Mutating an antibody Fv against a bacterial cytoplasmic protein

The target, a cytoplasmic protein from bacteria: MPDYIDAHEFSSNHKEQLSKDKICGCFYCLKIYNPNEIEEWIKDINGTAICPYCGIDSVIGESSGYSITVEFLSKMKKYWF

The starting Fv (H: marks heavy-chain and L: light-chain residues, numbered sequentially along each chain; target residues have no prefix): VH: EVQLVESGGGLVQPGGSLRLSCAASGFTLRNLRMDWVRQAPGKGLEWVADVRTVNDKIIYNQRFKGRFTLSVDRSKNTLYLQMNSLRAEDTAVYYCARSYLGLLYFYYWGQGTLVTVSS VL: DIQMTQSPSSLSASVGDRVTITCKASQDVYFLLAWYQQKPGKAPKLLIYSAKYLATGVPSRFSGSGSGTDFTLTISSLQPEDFATYYCQQLLSPPYTFGQGTKVEIK

Predicted complex (target, then binder):
Amino acid sequence: MPDYIDAHEFSSNHKEQLSKDKICGCFYCLKIYNPNEIEEWIKDINGTAICPYCGIDSVIGESSGYSITVEFLSKMKKYWF
Amino acid sequence: EVQLVESGGGLVQPGGSLRLSCAASGFTLRNLRMDWVRQAPGKGLEWVADVRTVNDKIIYNQRFKGRFTLSVDRSKNTLYLQMNSLRAEDTAVYYCARSYLGLLYFYYWGQGTLVTVSS
Amino acid sequence: DIQMTQSPSSLSASVGDRVTITCKASQDVYFLLAWYQQKPGKAPKLLIYSAKYLATGVPSRFSGSGSGTDFTLTISSLQPEDFATYYCQQLLSPPYTFGQGTKVEIK
Repeated sequence: MPDYIDAHEFSSNHKEQLSKDKICGCFYCLKIYNPNEIEEWIKDINGTAICPYCGIDSVIGESSGYSITVEFLSKMKKYWF
Repeated sequence: EVQLVESGGGLVQPGGSLRLSCAASGFTLRNLRMDWVRQAPGKGLEWVADVRTVNDKIIYNQRFKGRFTLSVDRSKNTLYLQMNSLRAEDTAVYYCARSYLGLLYFYYWGQGTLVTVSS
Repeated sequence: DIQMTQSPSSLSASVGDRVTITCKASQDVYFLLAWYQQKPGKAPKLLIYSAKYLATGVPSRFSGSGSGTDFTLTISSLQPEDFATYYCQQLLSPPYTFGQGTKVEIK
């Protein structure tokens, strides 16, 4: 399974995971930041982050096990957007 | 409250054209994915097309070979489906649906509008 | 195109029965699969997303499992309101194809 496809699973229902992370990033706008900047959440069962910079639910955190770098986020953007 | 209301369905002869509308309320058409899905009477669901409103990227099901055109009018908060060269097999209820851009799945659906293509 | 094949096409079961519906993809779709419920005359309703997560407001008797090419929707204790047709859909790549549907009838 390609890493940029597998990583997508970690972009939803992840409020608890993100609360423990120090680094997350958005794979649409490519900004990298501390999850404590996240203000808005989709009210699904477990909470899905909305990027505070672009307003898109495309946030992954370091607890996914993937490197939160512009390079990796760009791979995700290319496939998903 | 999010609502999607389809309109513009009706009876049309083969070879004809019809424009469907999907009026959105309770949200603005930005940073979302909007889809058309159809269902022929007694049959299953078939994905038609979508638009990603963040960049207006549109993807079509190639089965329709350019006969259908999707467009967005943000000033009217409305999604359109222009259907040309209609055939009997295009007879279906047409639904619009909304999803989030990351959470790809169709959380909101309209009630559908019936298109009947017959002589 | 990725083909989605559901089994069975229809079934009859009694209230309280455990019901299992399967969906097979013609190629690996990883976890990018949804399940929908549709009652006659109504629009589909999302039940399960990402193969296994319940959508908001869906009863806990519904569950989804599987990955790759083989997926299962389970109703642990069938209720009268579960009479409907169920569809799977892959969201990996366009066209985002649905299975042909499984009609569930209550005996």

None of these binders was made or assayed, so all structures and binding effects are predictions.

1. In the variant with H:Arg52Leu, H:Val54Ala, H:Lys57Tyr and H:Tyr100Trp, predicted recognition of the target was far poorer than for the starting Fv. H:Val54 had rested against Tyr28 and Ile56, H:Lys57 had hydrogen-bonded to the Phe81 backbone, and H:Tyr100 had covered Ile42 and Asp57, while H:Arg52 had no stable partner. The variant could not be placed reliably, so the cause stayed unclear.

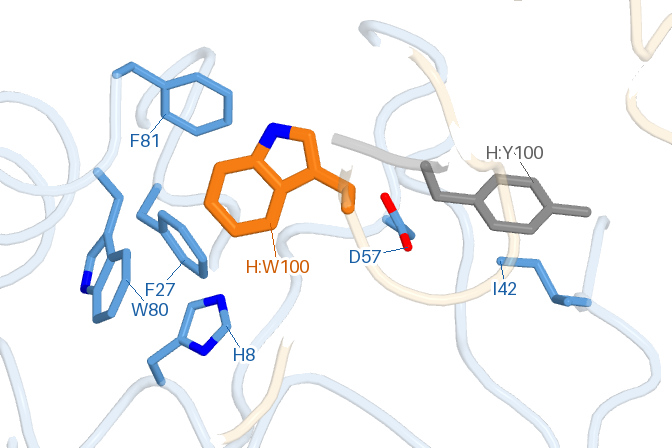
H:Tyr100Trp with target Ile42, Asp57 and Trp80, showing the old side chain in gray, the new one in orange and the target in blue. The close-ups each come from a single predicted structure, whose polar contacts are dashed; the text counts only contacts that most of the models share.

2. Note on H:Val54Ile with H:Gly102Phe: predicted binding went down. H:Gly102, in CDR-H3, had made backbone hydrogen bonds to His8 and Asp57. A ring there may have crowded the loop, but the modelled pose was uncertain and H:54 had grown too.

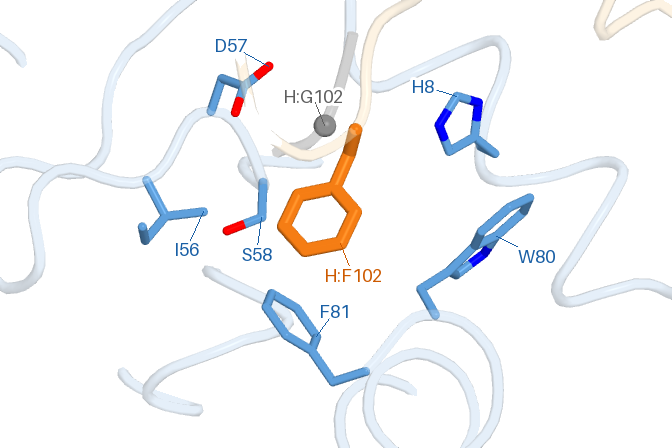
H:Gly102Phe with target His8, Asp57 and Trp80.

3. Annotation for H:Gly102Leu with L:Tyr49Gly: predicted to be affinity-reducing. This added bulk at H:102 and removed a framework tyrosine that had both packed against and hydrogen-bonded to Asn13. With no dependable pose, the starting Fv remained the current lead.

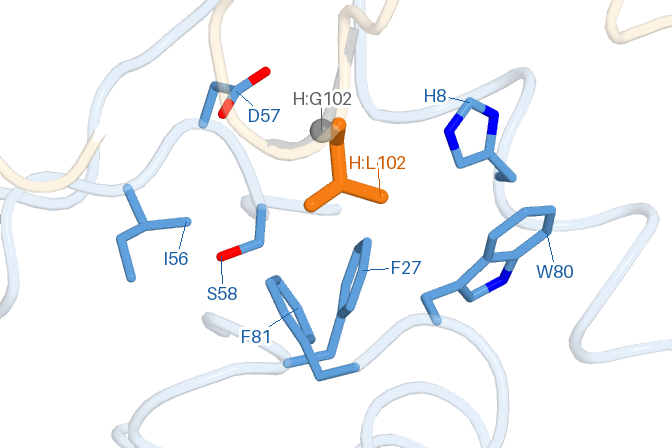
H:Gly102Leu with target His8, Phe27 and Asp57.

4. My guess from the predictions was that H:Leu101Ile with L:Tyr49Gly greatly strengthened binding. H:Ile101 kept leucine's contacts with Ile56, Phe81 and Asp57, reached Phe27, and took over the backbone hydrogen bond to His8 from H:Gly102. H:Arg52 engaged Trp80 and Phe81, while L:Gly49 gave up Asn13. The branched isoleucine may have suited this hydrophobic patch better, though neither mutation was tried alone. Both were carried forward.

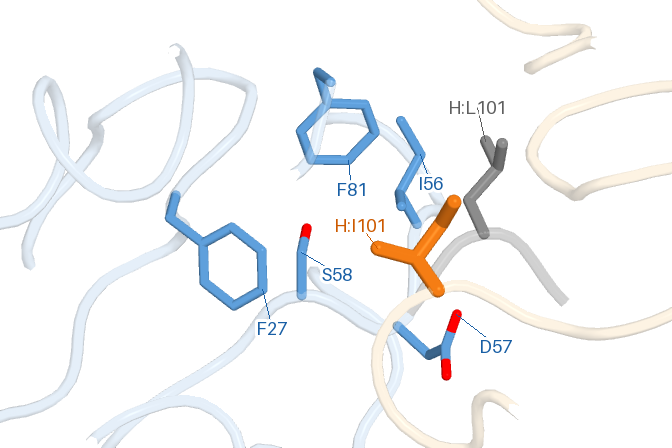
H:Leu101Ile with target Phe27, Ile56 and Phe81.

5. Next came H:Gly102Phe alone, and the result was predicted to be a much looser binder than the current lead. The backbone still bonded to Asp57, and the ring met His8, Phe27 and Trp80. However, H:Arg52 lost Trp80 and Phe81, and H:Val54 lost Phe81. The ring probably made room for itself at the expense of CDR-H2.

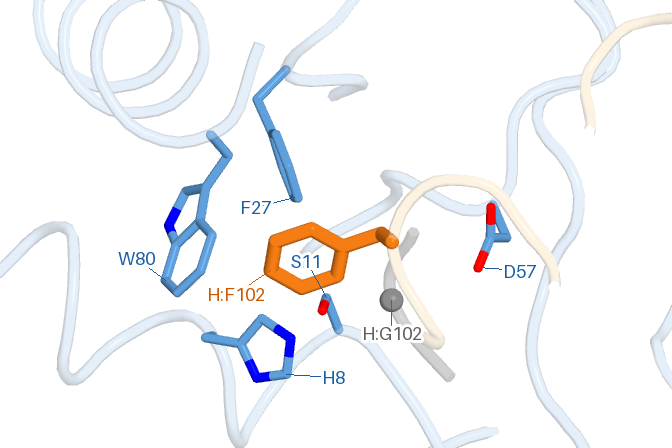
H:Gly102Phe with target His8, Phe27, Asp57 and Trp80.

6. In the H:Leu103Ser variant, predicted recognition was far poorer. Leucine had lain against Ser12, Ile42 and Asp44, whereas serine kept only the backbone bond to Asp57. Contacts of H:Arg52 and H:Ile101 also disappeared, suggesting that the larger nonpolar side chain helped seat the loop.

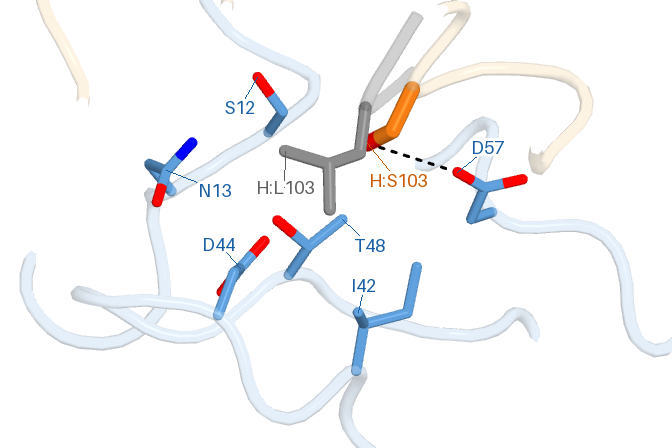
H:Leu103Ser with target Ser12, Ile42, Asp44 and Asp57.

7. Note on H:Arg52Gln: predicted binding went up, making this the current lead. Like arginine, glutamine hydrogen-bonded to the Trp80 backbone and packed against Phe81. A neutral amide can be cheaper to bury than a charge, but the unchanged contacts did not explain the gain.

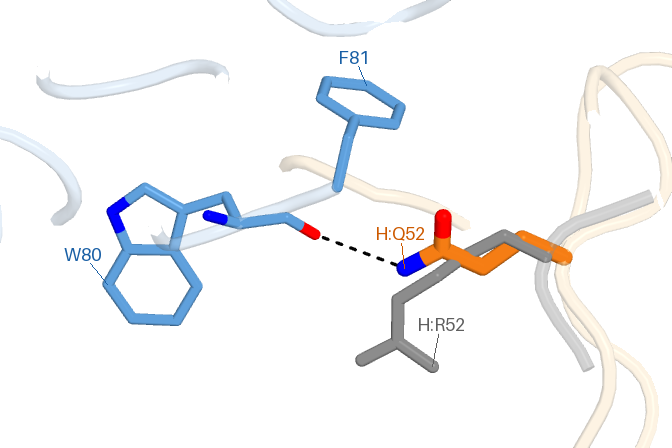
H:Arg52Gln with target Trp80 and Phe81.

8. Annotation for H:Leu32Tyr, H:Gly102Ser, H:Leu104Lys and L:Gly49Tyr together: predicted to be affinity-enhancing. H:Ser102 kept a backbone bond to Asp57, hydrogen-bonded to His8 and touched Phe81. The restored L:Tyr49 bonded to Asn13 and Asp44, and H:Asn55 to Tyr28. H:Lys104 lost leucine's His8 contact and only grazed Trp80, H:32 stayed out of steady contact, and H:Gln52 shifted its bond to the Phe81 backbone. The added hydrogen bonds plausibly helped, but no mutation could be credited alone. All four entered the current lead.

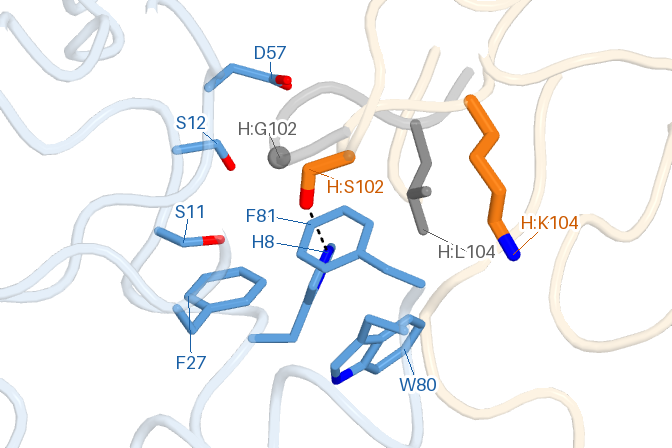
H:Gly102Ser and H:Leu104Lys with target His8, Asp57, Trp80 and Phe81.

9. My guess from the predictions was that H:Gln52Arg with H:Ser102Leu greatly weakened binding. H:Leu102 touched Phe27, Ser58 and Trp80 but lacked serine's hydrogen bond to His8, and H:Arg52 bonded to the backbone of Trp80 instead of Phe81. The H:Asn55 bond to Tyr28 and the L:Lys52 salt bridge to Glu9 were lost. Either mutation could have contributed, since arginine had already done worse than glutamine.

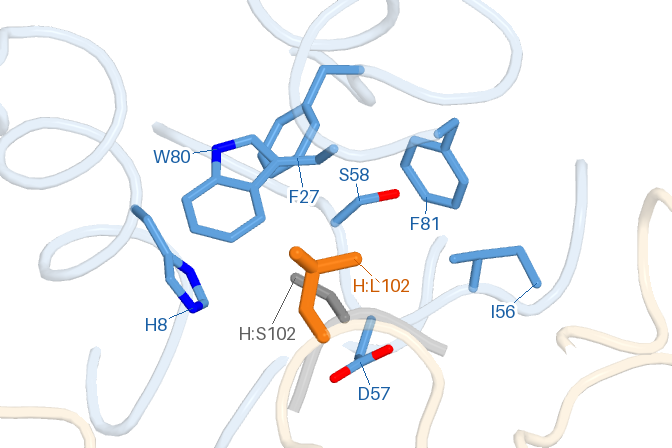
H:Ser102Leu with target His8, Phe27, Trp80 and Phe81.

10. With H:Tyr100Phe and H:Ser102Asp, the design was predicted to be a much looser binder than the current lead. H:Phe100 covered Ile42 and Asp57 as tyrosine had. H:Asp102 hydrogen-bonded to His8 and Ser11 but put a negative charge beside Asp57. Repulsion seemed the likeliest cause, although the missing tyrosine hydroxyl could not be excluded.

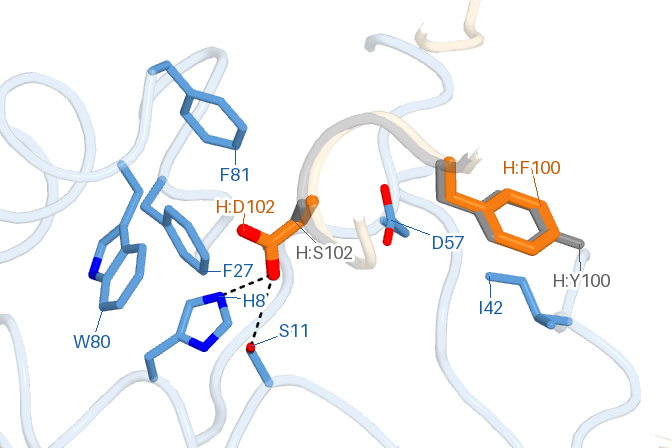
H:Ser102Asp and H:Tyr100Phe with target His8, Ser11, Ile42 and Asp57.

11. In the L:Phe31Arg variant, predicted recognition was far poorer. This CDR-L1 phenylalanine had lain against His8 and Glu9 on a target helix. Arginine formed a salt bridge to Glu9, but L:Lys52 lost its own. The design apparently gave up aromatic packing just to swap one salt bridge for another.

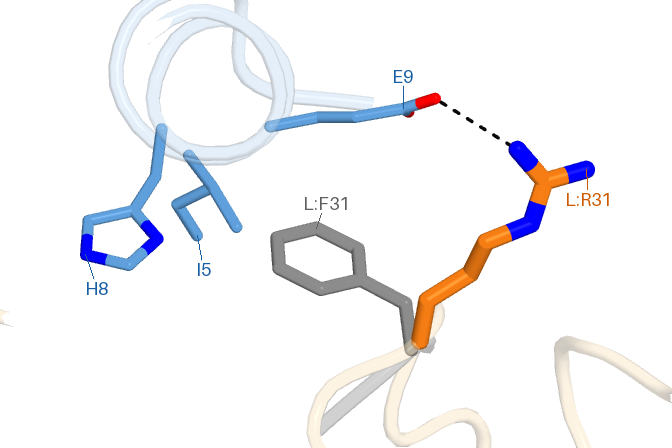
L:Phe31Arg with target Ile5, His8 and Glu9.

12. Note on H:Asn31Tyr, L:Leu32Tyr, L:Tyr49Asn and L:Leu54Val together: predicted binding went down sharply. H:Tyr31 kept Gly55 but lost asparagine's Ile56 contact and its bond to the Cys54 backbone. L:Tyr32 moved from Trp80 to His8, L:Asn49 held Asn13 but not Asp44, and L:Val54 sat more firmly on Ile45. The losses presumably outweighed the gains, though blame could not be divided.

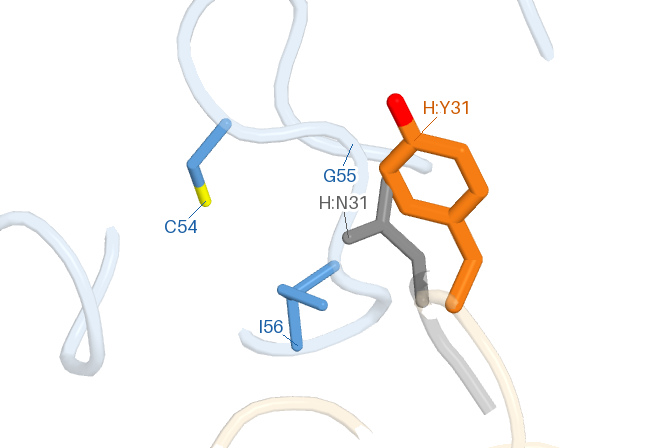
H:Asn31Tyr with target Cys54, Gly55 and Ile56.

13. Annotation for L:Tyr53Ser with L:Leu54Val, both in CDR-L2: predicted to be affinity-reducing. Serine lost the tyrosine's packing on Asn13, and the L:Lys52 salt bridge went too. Valine only brushed Ile45, as leucine had, so the missing ring was the more plausible cause.

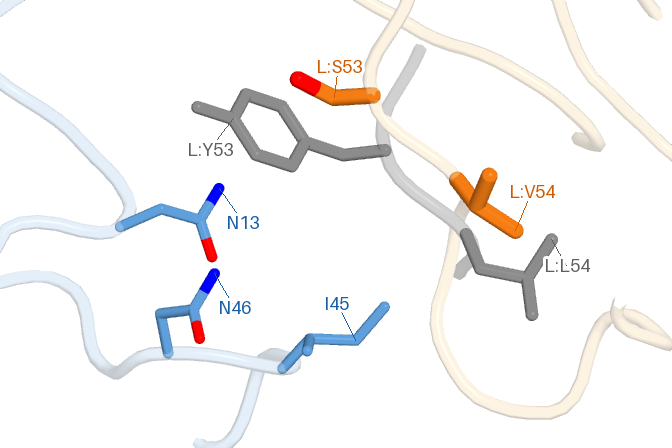
L:Tyr53Ser and L:Leu54Val with target Asn13 and Ile45.

14. My guess from the predictions was that H:Ser102Arg with L:Tyr53Asn greatly weakened binding. H:Arg102 kept the bonds to His8 and Asp57 and spread onto Phe27, Ser58 and Trp80, while H:Asn55 lost Tyr28. L:Asn53 replaced packing on Asn13 with a hydrogen bond. Bulk at H:102 and loss of the L:53 ring both fitted earlier setbacks.

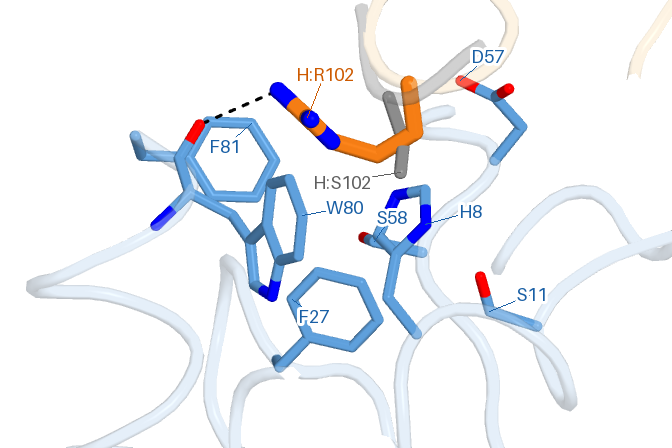
H:Ser102Arg with target His8, Phe27, Asp57 and Trp80.

15. H:Leu103Ser, evaluated in the current lead, gave what was predicted to be a much looser binder. The backbone bond to Asp57 survived, but packing on Ser12 did not, and L:Phe31 lost His8 and L:Lys52 lost Glu9. As in design 6, leucine seemed to support contacts beyond its own.

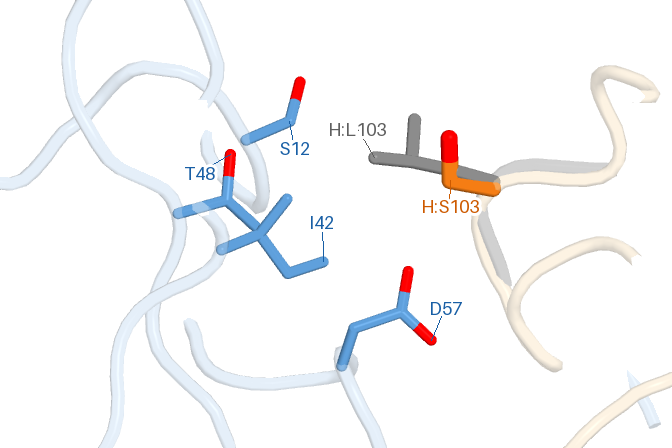
H:Leu103Ser with target Ser12 and Asp57.

The best overall was design 8, predicted to bind far better than the start. It carried H:Leu32Tyr, H:Arg52Gln, H:Leu101Ile, H:Gly102Ser and H:Leu104Lys, with L:Tyr49 restored.

Its sequence: VH: EVQLVESGGGLVQPGGSLRLSCAASGFTLRNYRMDWVRQAPGKGLEWVADVQTVNDKIIYNQRFKGRFTLSVDRSKNTLYLQMNSLRAEDTAVYYCARSYISLKYFYYWGQGTLVTVSS VL: DIQMTQSPSSLSASVGDRVTITCKASQDVYFLLAWYQQKPGKAPKLLIYSAKYLATGVPSRFSGSGSGTDFTLTISSLQPEDFATYYCQQLLSPPYTFGQGTKVEIK

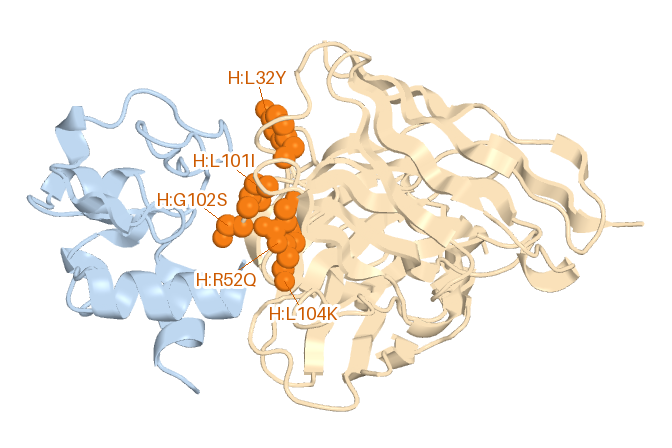
The final complex, with the target in pale blue, the binder in pale orange and side chains that differ from the start as orange spheres.

The predictions favored a CDR-H3 whose backbone gripped Asp57 from H:101 to H:103. The best design had an aromatic H:100 over Ile42, isoleucine at H:101 against Ile56 and Phe81, a small neutral serine at H:102 beside His8, and leucine at H:103 on Ser12. Around that core, glutamine beat arginine at H:52, by the target's C-terminus, and phenylalanine beat arginine at L:31, over His8 and Glu9. With less direct evidence, the predictions also favored keeping H:Asn31 at the Cys54 backbone, L:Leu32 on Trp80, tyrosines at L:49 and L:53 near Asn13, and the L:Lys52 salt bridge to Glu9.

They argued against bulky or acidic residues at H:102, shrinking H:103 to serine, and trading ring packing for a polar contact. Extra contacts at one position often came with losses elsewhere.